# Side-chain replacements in a minibinder for LptC

The target is the LPS export ABC transporter periplasmic protein LptC from Nitrospirota.

Target sequence: MLFFGNNRETEKDLLFKGNSFIDGLRIVHKKDGKNVWTLNAKRADFAESEDKARLRNVAITVENKEMTIHADNGLYDMESRNLTLNGRITAVAKDYTIIADSMEWDQSREEMKTKGDVKVESKKFNVEGSGMEVNSEQKVRILKDVKATFYH

Starting binder sequence: MKIEFKDLSGDKIDTLELKDGPLVIEPVKDDNFIFRFEFKGKKFKINADDQTVEDEDGKTKLKKLEEE

Computed backbone of the complex, before any changes:
């Protein structure tokens, strides 16, 4: 069993009934020697294959976008580094907040999406819709059932 | 798609009701946003700071709902 990056939690996380877990998982993703994002989870349980981790109480800091993402639950694929988030998800950026019930991160394409309901809130506007895609250029595309409100 | 514009008191001052389609939110400099959508084959943008709605060339405004 491979343990990830949290000495305090790893010391408590011996094998349990043929399954493995870690209390306090931290994953740091680097590109060109710089931190891109840091994921913290209060608990990680390993799926039947040890290439996926089930996460609880997830917090992700995205360094270059000054964004923090919180989610109740996640599924992290250790091989692809793709991430699925579920439960109440909030992504807080400088000027806006995205609220959704699910989000999927595709590491290779650097794209995020949800198929469910989504809200994007700021001081200047609120947008609601069904389905969202965020591309690597940080353009947010709300797909269907769009209602946008603009405030002074 | 439904787009509403409100004044400082929270009262609605304009509404656009359009065929459903994607709305693109693009962050731009100075803490502003440009929203983009298509209507009848033309591309329009909304400047979040001043609530202007123009085609991409800035020559045609699309603002009226109840009078037109």
């Amino acid at each position: 069993m491979l343990f990830f990056g949290n000495n305090r939690e790893t010391e408590k996380d011996l094998l349990f009934k043929g399954n493995s877990f870690i209390d306090g998982l931290r994953i740091v993703h680097k590109k060109d020697g710089k931190n891109v994002w840091t994921l913290n989870a209060k608990r990680a349980d390993f799926a039947e294959s040890e290439d996926k981790a089930r996460l609880r109480n997830v917090a992700i800091t995205v360094e270059n976008k000054e964004m923090t993402i919180h989610a109740d639950n996640g599924l992290y694929d250790m091989e692809s580094r793709n991430l699925t988030l579920n439960g109440r998800i909030t992504a807080v950026a400088k000027d806006y907040t995205i609220i959704a019930d699910s989000m999927e991160w595709d590491q290779s394409r650097e794209e995020m999406k949800t198929k469910g309901d989504v809200k994007v809130e700021s001081k200047k506007f609120n947008v609601e819709g069904s389905g969202m895609e965020v591309n690597s250029e940080q353009k947010v595309r709300i797909l269907k059932d769009v209602k946008a409100t603009f405030y002074h | 798609m439904k787009i509403e514009f409100k004044d400082l008191s929270g009262d609605k001052i304009d509404t656009l009701e359009l065929k459903d389609g994607p709305l693109v939110i693009e962050p731009v400099k100075d803490d502003n946003f440009i929203f983009r959508f298509e209507f009848k084959g033309k591309k329009f943008k909304i400047n979040a700071d001043d609530q202007t709605v123009e085609d991409e060339d800035g020559k045609t405004k699309l603002k009226k709902l109840e009078e037109e």

All structures and binding effects described here are computed predictions, not measurements.

## The binder's first and third strands

The first candidate combines K2R, L8K and G21V. Following these replacements, the binder is predicted to bind more strongly than the starting design. Arg2 keeps the backbone hydrogen bonds to target Val146 and Ala148, Lys8 rests against target His152 as leucine did, and Val21 only grazes the target. Binder Glu26 gains a salt bridge to target Lys139, while binder Asp20 loses its hold on target Lys144 and Asp145. Credit cannot be divided here, and all three replacements enter the reference, the best design so far.

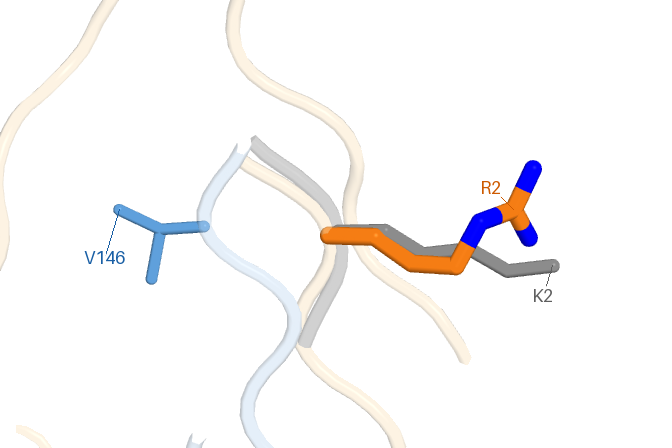
K2R near target Val146, with the old side chain gray, the new one orange and target residues blue. Here and below, any dashes link polar atoms that lie close in one sampled model; the text counts only contacts that most of the models share.

The E4D variant's predicted grip is looser than the reference's. Binder Glu4 hydrogen-bonds through its backbone to target Ala148 and Phe150 and lays its side chain against Thr149. Aspartate keeps the bonds and the charge but loses the Thr149 contact, probably because it is one carbon shorter. Glu4 stays.

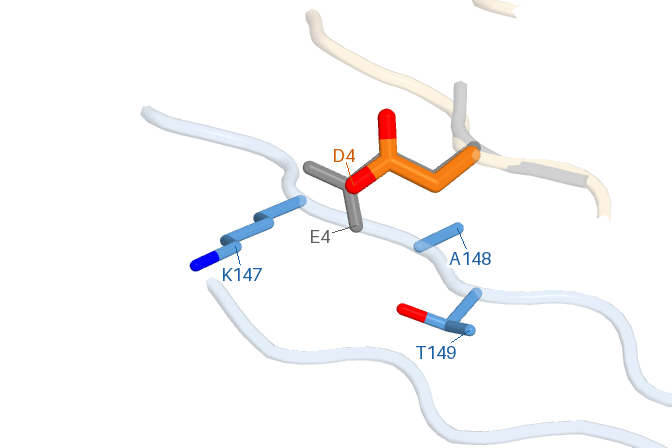
E4D beside target Lys147, Ala148 and Thr149.

L23Y with I46Y produces much looser predicted binding than the reference. Binder Leu23 normally nestles against target Val127 and Val146, and binder Ile46 against target Phe150. The variant has no reliable modelled position on the target. Bulky, polar-tipped tyrosines may crowd these greasy sites, though either could be responsible. Both are dropped.

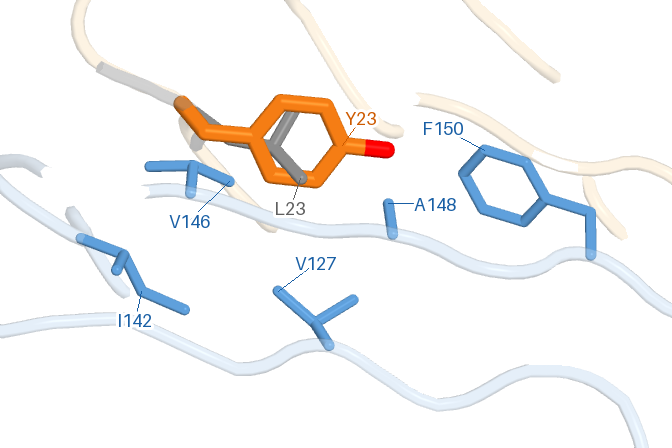
L23Y among target Val127, Ile142, Val146, Ala148 and Phe150.

## Around the target's aromatic and valine side chains

My read on P27H with E66Q: probably a gain in affinity, going by the prediction. Binder position 27 trades proline's contact with target Gln138 for histidine's with Tyr96. Binder Asp31 switches its salt bridge from target Lys94 to Lys124 and escapes the like charge of Asp95. Position 66, in the binder's helix, has no lasting target contact before or after, so His27 is the likelier contributor, though it is not tested alone. Both join the reference.

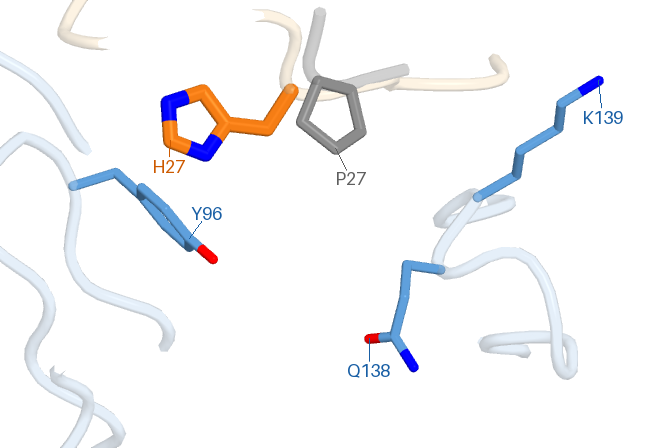
P27H with target Tyr96, Gln138 and Lys139.

In comparison to the reference, the binder carrying L23N shows a large predicted loss of affinity. Leucine's contacts with target Val127 and Val146 disappear, as does its backbone hydrogen bond to Ile142, and asparagine merely brushes Arg141 and Leu143. Binder Pro22 and Ile25 also lose contacts. A polar amide seems unable to anchor the third strand on this hydrophobic patch, and Leu23 remains.

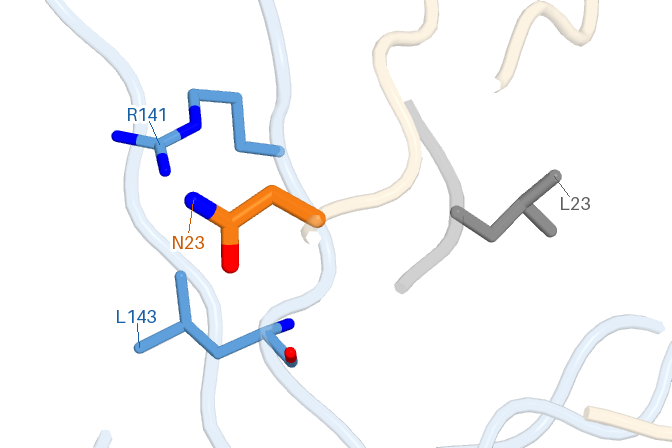
L23N near target Arg141 and Leu143, with the old binder laid onto the new pose.

Following F35H, the binder is predicted to bind more strongly. Histidine, in the binder's fourth strand, touches target Phe125 and Phe150 just as phenylalanine did, and binder Ile25 now reaches Phe125 too. The smaller ring may let its neighbours settle closer while still offering a flat face to the target's aromatics. His35 enters the reference.

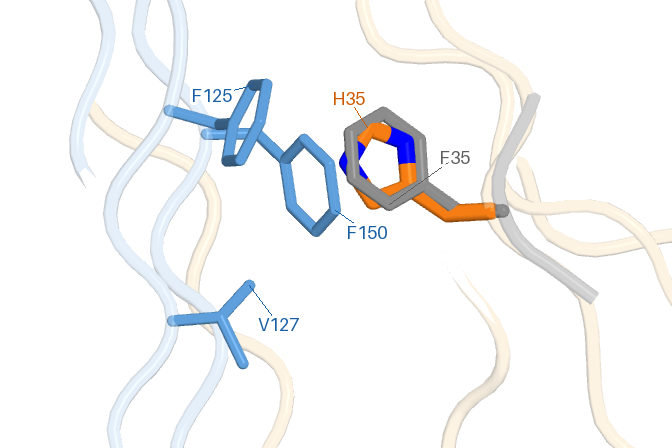
F35H beside target Phe125, Val127 and Phe150.

## The paired strands and nearby loops

The modelled grip of the variant with E4L and P22F is far looser than the reference's. Leu4 keeps glutamate's backbone bonds and its contact with target Thr149, and adds Lys147. Phe22, in a binder loop, meets target Arg141 and Leu143 as proline did. These contacts do not explain the drop. Losing a negative charge or proline's rigidity might matter, and neither replacement is kept.

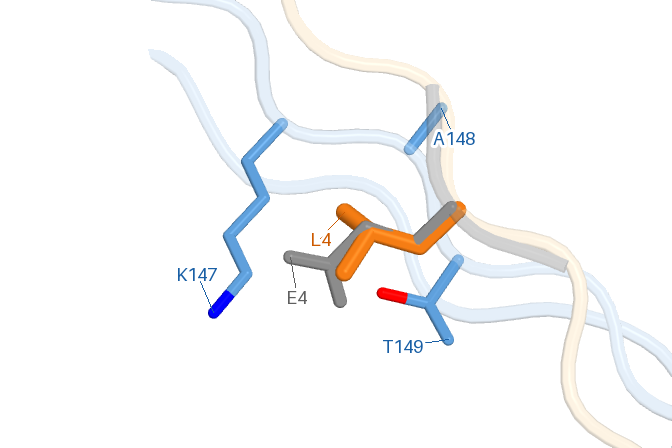
E4L beside target Lys147, Ala148 and Thr149.

K8N produces looser predicted binding than the reference. In the current model, binder Lys8 only skims target His152 from the loop after the first strand, and asparagine does the same. The contacts offer no explanation, and Lys8 stays.

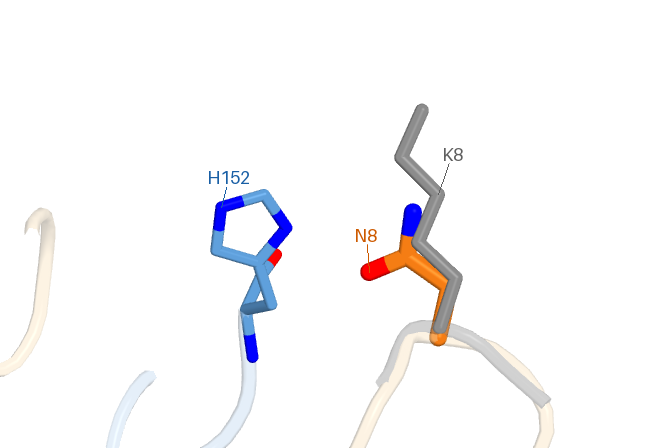
K8N near target His152.

For R2G with L23N, my read of the prediction is a probable large loss in affinity. No dependable complex emerges, so the reference's backbone pairing at binder Arg2 and hydrophobic contacts at Leu23 have no counterpart to inspect. L23N is already very costly alone. Glycine's flexibility could further unsettle the first strand, but its share is unknown. The reference stands.

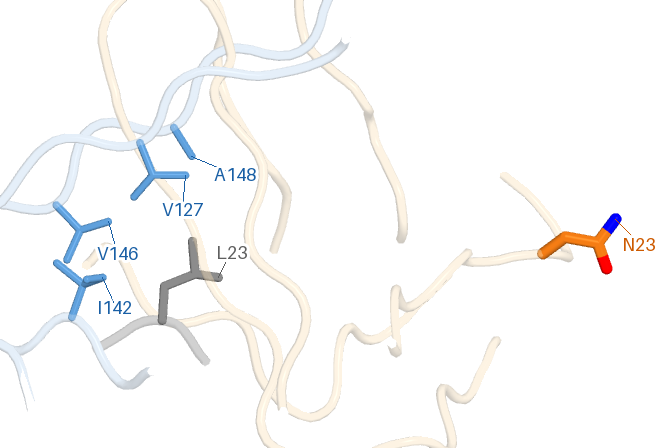
L23N with target Val127, Ile142, Val146 and Ala148, the variant laid onto the earlier design's pose.

Compared with the reference, the binder carrying F33M shows a predicted loss of affinity. Methionine in the fourth strand still meets target Tyr96 and Phe125, but a flexible chain probably fits these rings less well than phenylalanine does. Binder Asp31 also gives up target Lys124 for Lys94, again approaching the like-charged Asp95. Phe33 is retained.

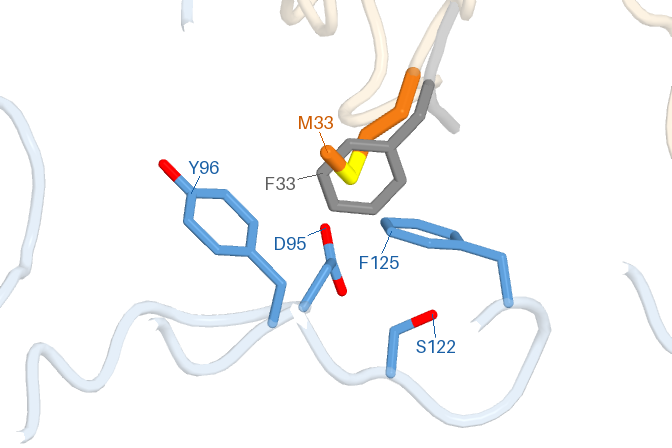
F33M among target Asp95, Tyr96, Ser122 and Phe125.

Following M1W, the binder is predicted to bind far more weakly. Binder Met1 lies against target Val146, whereas tryptophan finds no stable partner. The strand pairing changes as well: binder Arg2 loses its backbone bonds, and binder Asp14 and Leu16 pair with target Phe150 and Ala148. The large ring appears to disfavor the original docking arrangement, so Met1 stays.

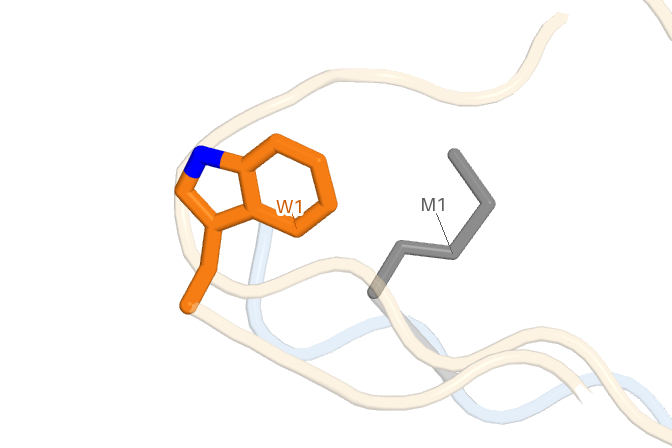
M1W, with the old binder laid onto the new pose and no target residue close enough to be drawn.

The R2K variant's computed grip is looser than before. Both residues are positive and make the same backbone bonds to target Val146 and Ala148, so the contacts leave the difference unexplained. Still, this isolated reversal suggests that arginine contributes to the first candidate's gain. Arg2 is kept.

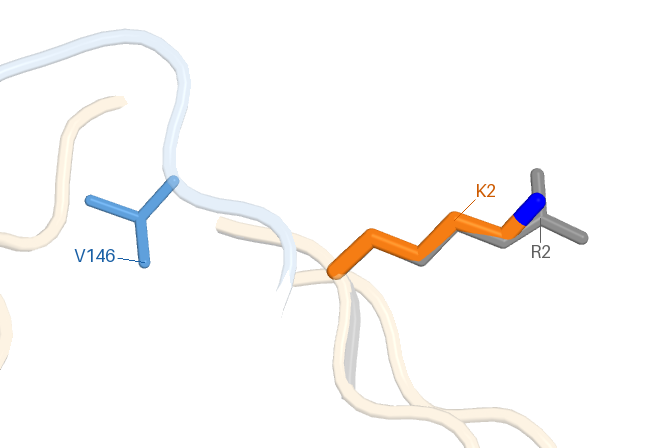
R2K near target Val146.

## The sheet face and the flanking charges

H35L with N47D produces looser predicted binding than the reference. Leucine touches target Phe125 and Phe150 as histidine does, and neither residue at binder position 47 holds a target contact. A new salt bridge from binder Asp49 to target Lys124 does not make up the deficit. The missing ring at 35 may be the cause, but so may the added charge at 47. Neither is adopted.

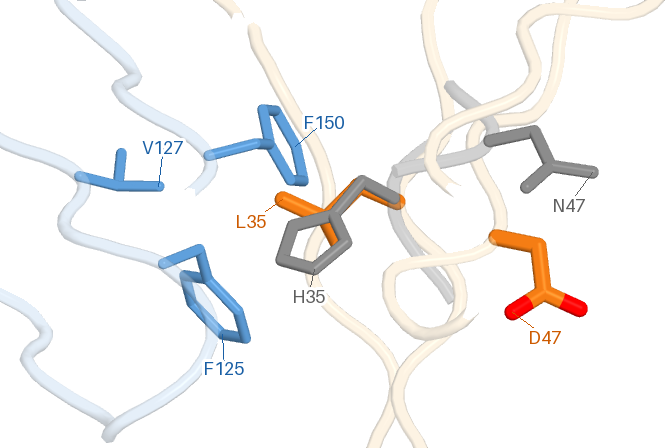
H35L and N47D, with target Phe125, Val127 and Phe150.

My read on H27V, D31Q and H35M together: probably a large loss in predicted affinity. Val27 still touches target Tyr96, and Met35 adds Val127 to histidine's partners, Phe125 and Phe150. Neutral Gln31 rests against target Asp95 and cannot form aspartate's salt bridge to Lys124. Losing that bridge and both histidine rings plausibly hurts, in unknown proportions. The reference is unchanged.

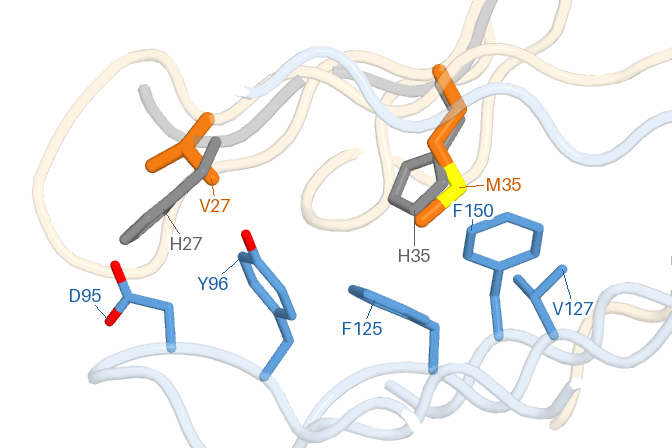
H35M and H27V with target Asp95, Tyr96, Phe125, Val127 and Phe150.

Against the reference, the binder carrying P22E and A48V shows a predicted loss of affinity. Glu22 keeps proline's contacts with target Arg141 and Leu143 and adds a salt bridge to Arg141, while Val48 meets target Phe150 as alanine did. The contacts alone do not account for the loss. A more flexible loop at 22 or crowding at 48 could outweigh the new charge pair, and both replacements are set aside.

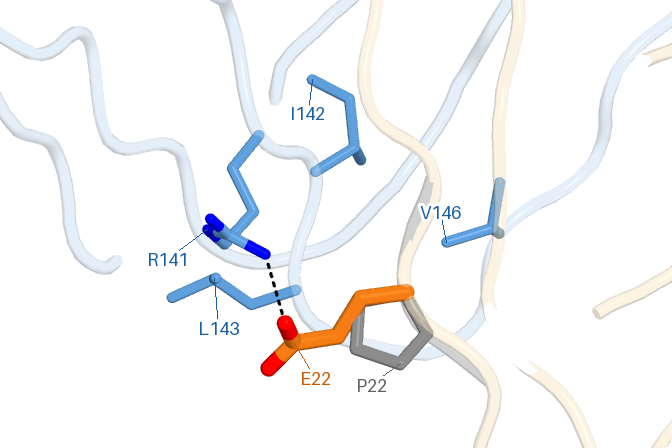
P22E near target Arg141, Ile142, Leu143 and Val146.

Following P22A and I25V, the binder is predicted to bind more weakly. Ala22 preserves proline's contacts. Val25 keeps the backbone bond to target Val140 and the contact with Phe125 but, being shorter than isoleucine, no longer reaches Val120 or Val127. Either thinner packing or the loss of proline could be responsible. Pro22 and Ile25 remain.

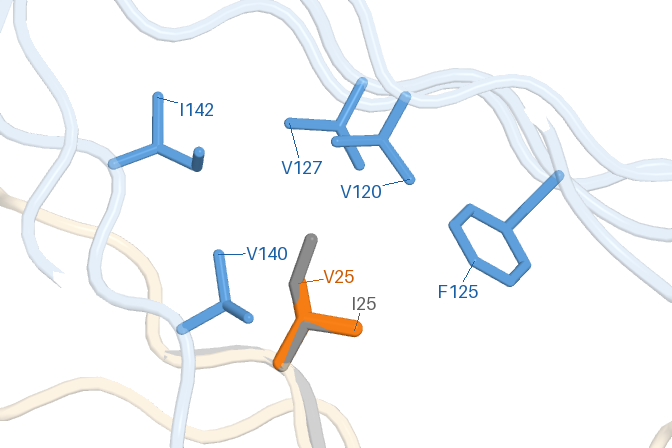
I25V among target Val120, Phe125, Val127, Val140 and Ile142.

## Both strand edges of the interface

With M1K, R2Y and E26L, the variant's predicted grip is far looser than the reference's, and it cannot be placed on the target with confidence. Lysine puts a charge where binder Met1 meets the hydrophobic target Val146, tyrosine displaces the favored Arg2, and leucine cannot form Glu26's salt bridge to target Lys139. Any of these could contribute, and none is carried forward.

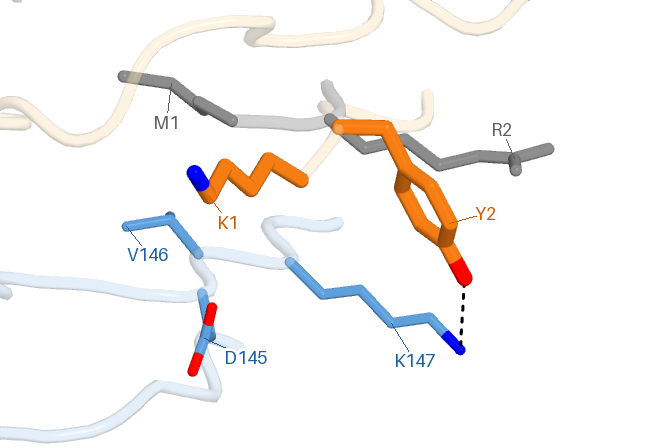
R2Y and M1K near target Asp145, Val146 and Lys147.

R2F, L23F and I25M together produce much looser predicted binding than the reference. All three keep their backbone bonds. Phe2 adds a contact with target Lys147, Phe23 adds target Ala148 and Phe150, and Met25 trades target Phe125 for Val140 and Ile142. Touching more of the target does not ensure a better fit: the new side chains may strain the interface, and Arg2 is gone as well. The reference holds.

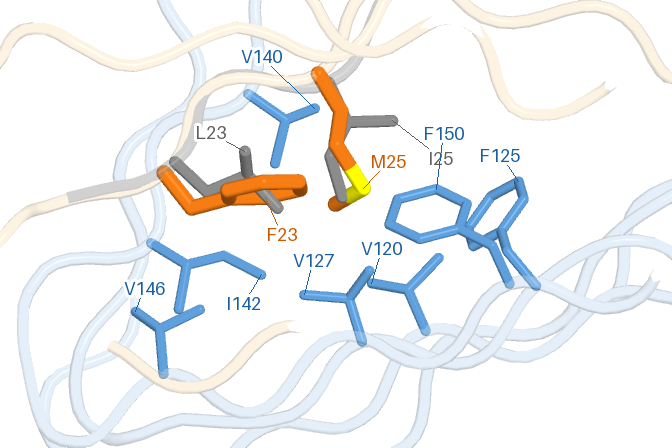
I25M and L23F among target Val120, Phe125, Val127, Val140, Ile142, Val146 and Phe150.

My read on K6L, I25V and H35F: probably no real difference in predicted affinity. Leu6 matches lysine's contacts with target Thr149 and Tyr151 and its backbone bonds to Phe150 and His152. Val25 keeps only its backbone bond to target Val140, and Phe35 meets the same rings as histidine. Since His35 earlier outperforms phenylalanine, Leu6 may be offsetting a cost, but it is not isolated. The reference is retained.

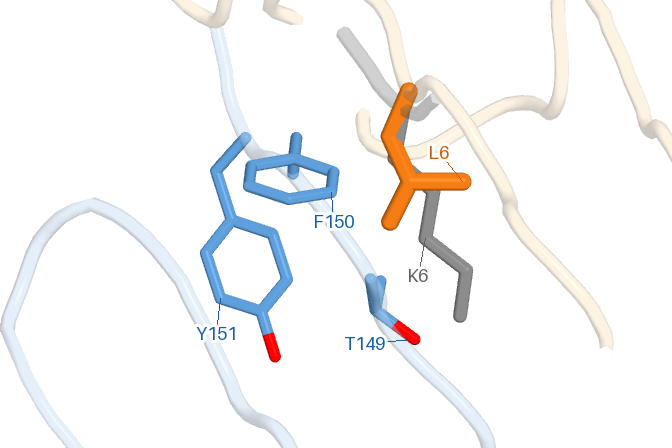
K6L beside target Thr149, Phe150 and Tyr151.

## What LptC wants from a binder

The best design carries K2R, L8K, G21V, P27H, F35H and E66Q. It is predicted to bind far better than the starting design, with a confidently modelled interface.

Final binder sequence: MRIEFKDKSGDKIDTLELKDVPLVIEHVKDDNFIHRFEFKGKKFKINADDQTVEDEDGKTKLKKLQEE

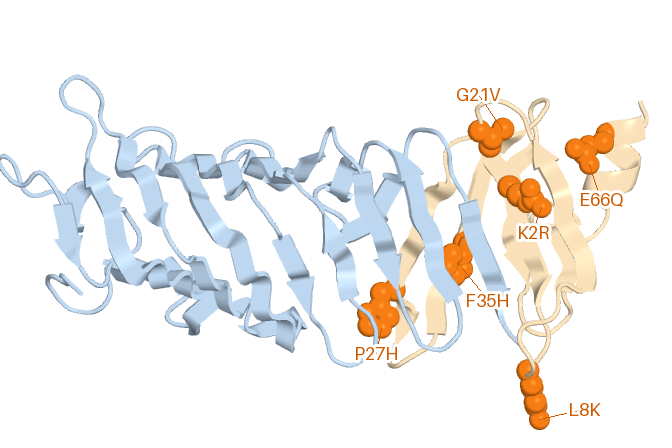
The whole final complex, with the target pale blue, the binder pale orange and side chains that differ from the start as orange spheres.

The predictions favor a binder that pairs backbones with two target strands. Binder positions 2, 4 and 6 bond along the target from Val146 to His152, while positions 23 and 25 bond to target Ile142 and Val140. Side chains matter here even when the bonds persist: arginine is preferred to lysine at 2, and glutamate to aspartate at 4. In the following loop, lysine is preferred to asparagine at 8.

On the hydrophobic surface, the models favor medium-sized nonpolar side chains, with binder Met1 on target Val146, Leu23 on Val127 and Val146, and, less certainly, Ile25 on Val120, Phe125 and Val127. Binder Ile3, Phe5, Ile46 and Ala48 surround target Phe150. Near the target's aromatics, rings are favored: binder His27 and Phe33 by Tyr96, and His35 between Phe125 and Phe150. Binder Glu26 and Asp31 complement target Lys139 and Lys124, and every candidate that replaces Pro22 is predicted to bind more weakly, though none of these three positions is changed alone.

The predictions argue most clearly against asparagine at 23 and tryptophan at 1, and also against methionine at 33. Combinations that put large aromatics at 22 or 23 fare poorly too, and an extra contact or salt bridge is not enough to assure a predicted gain.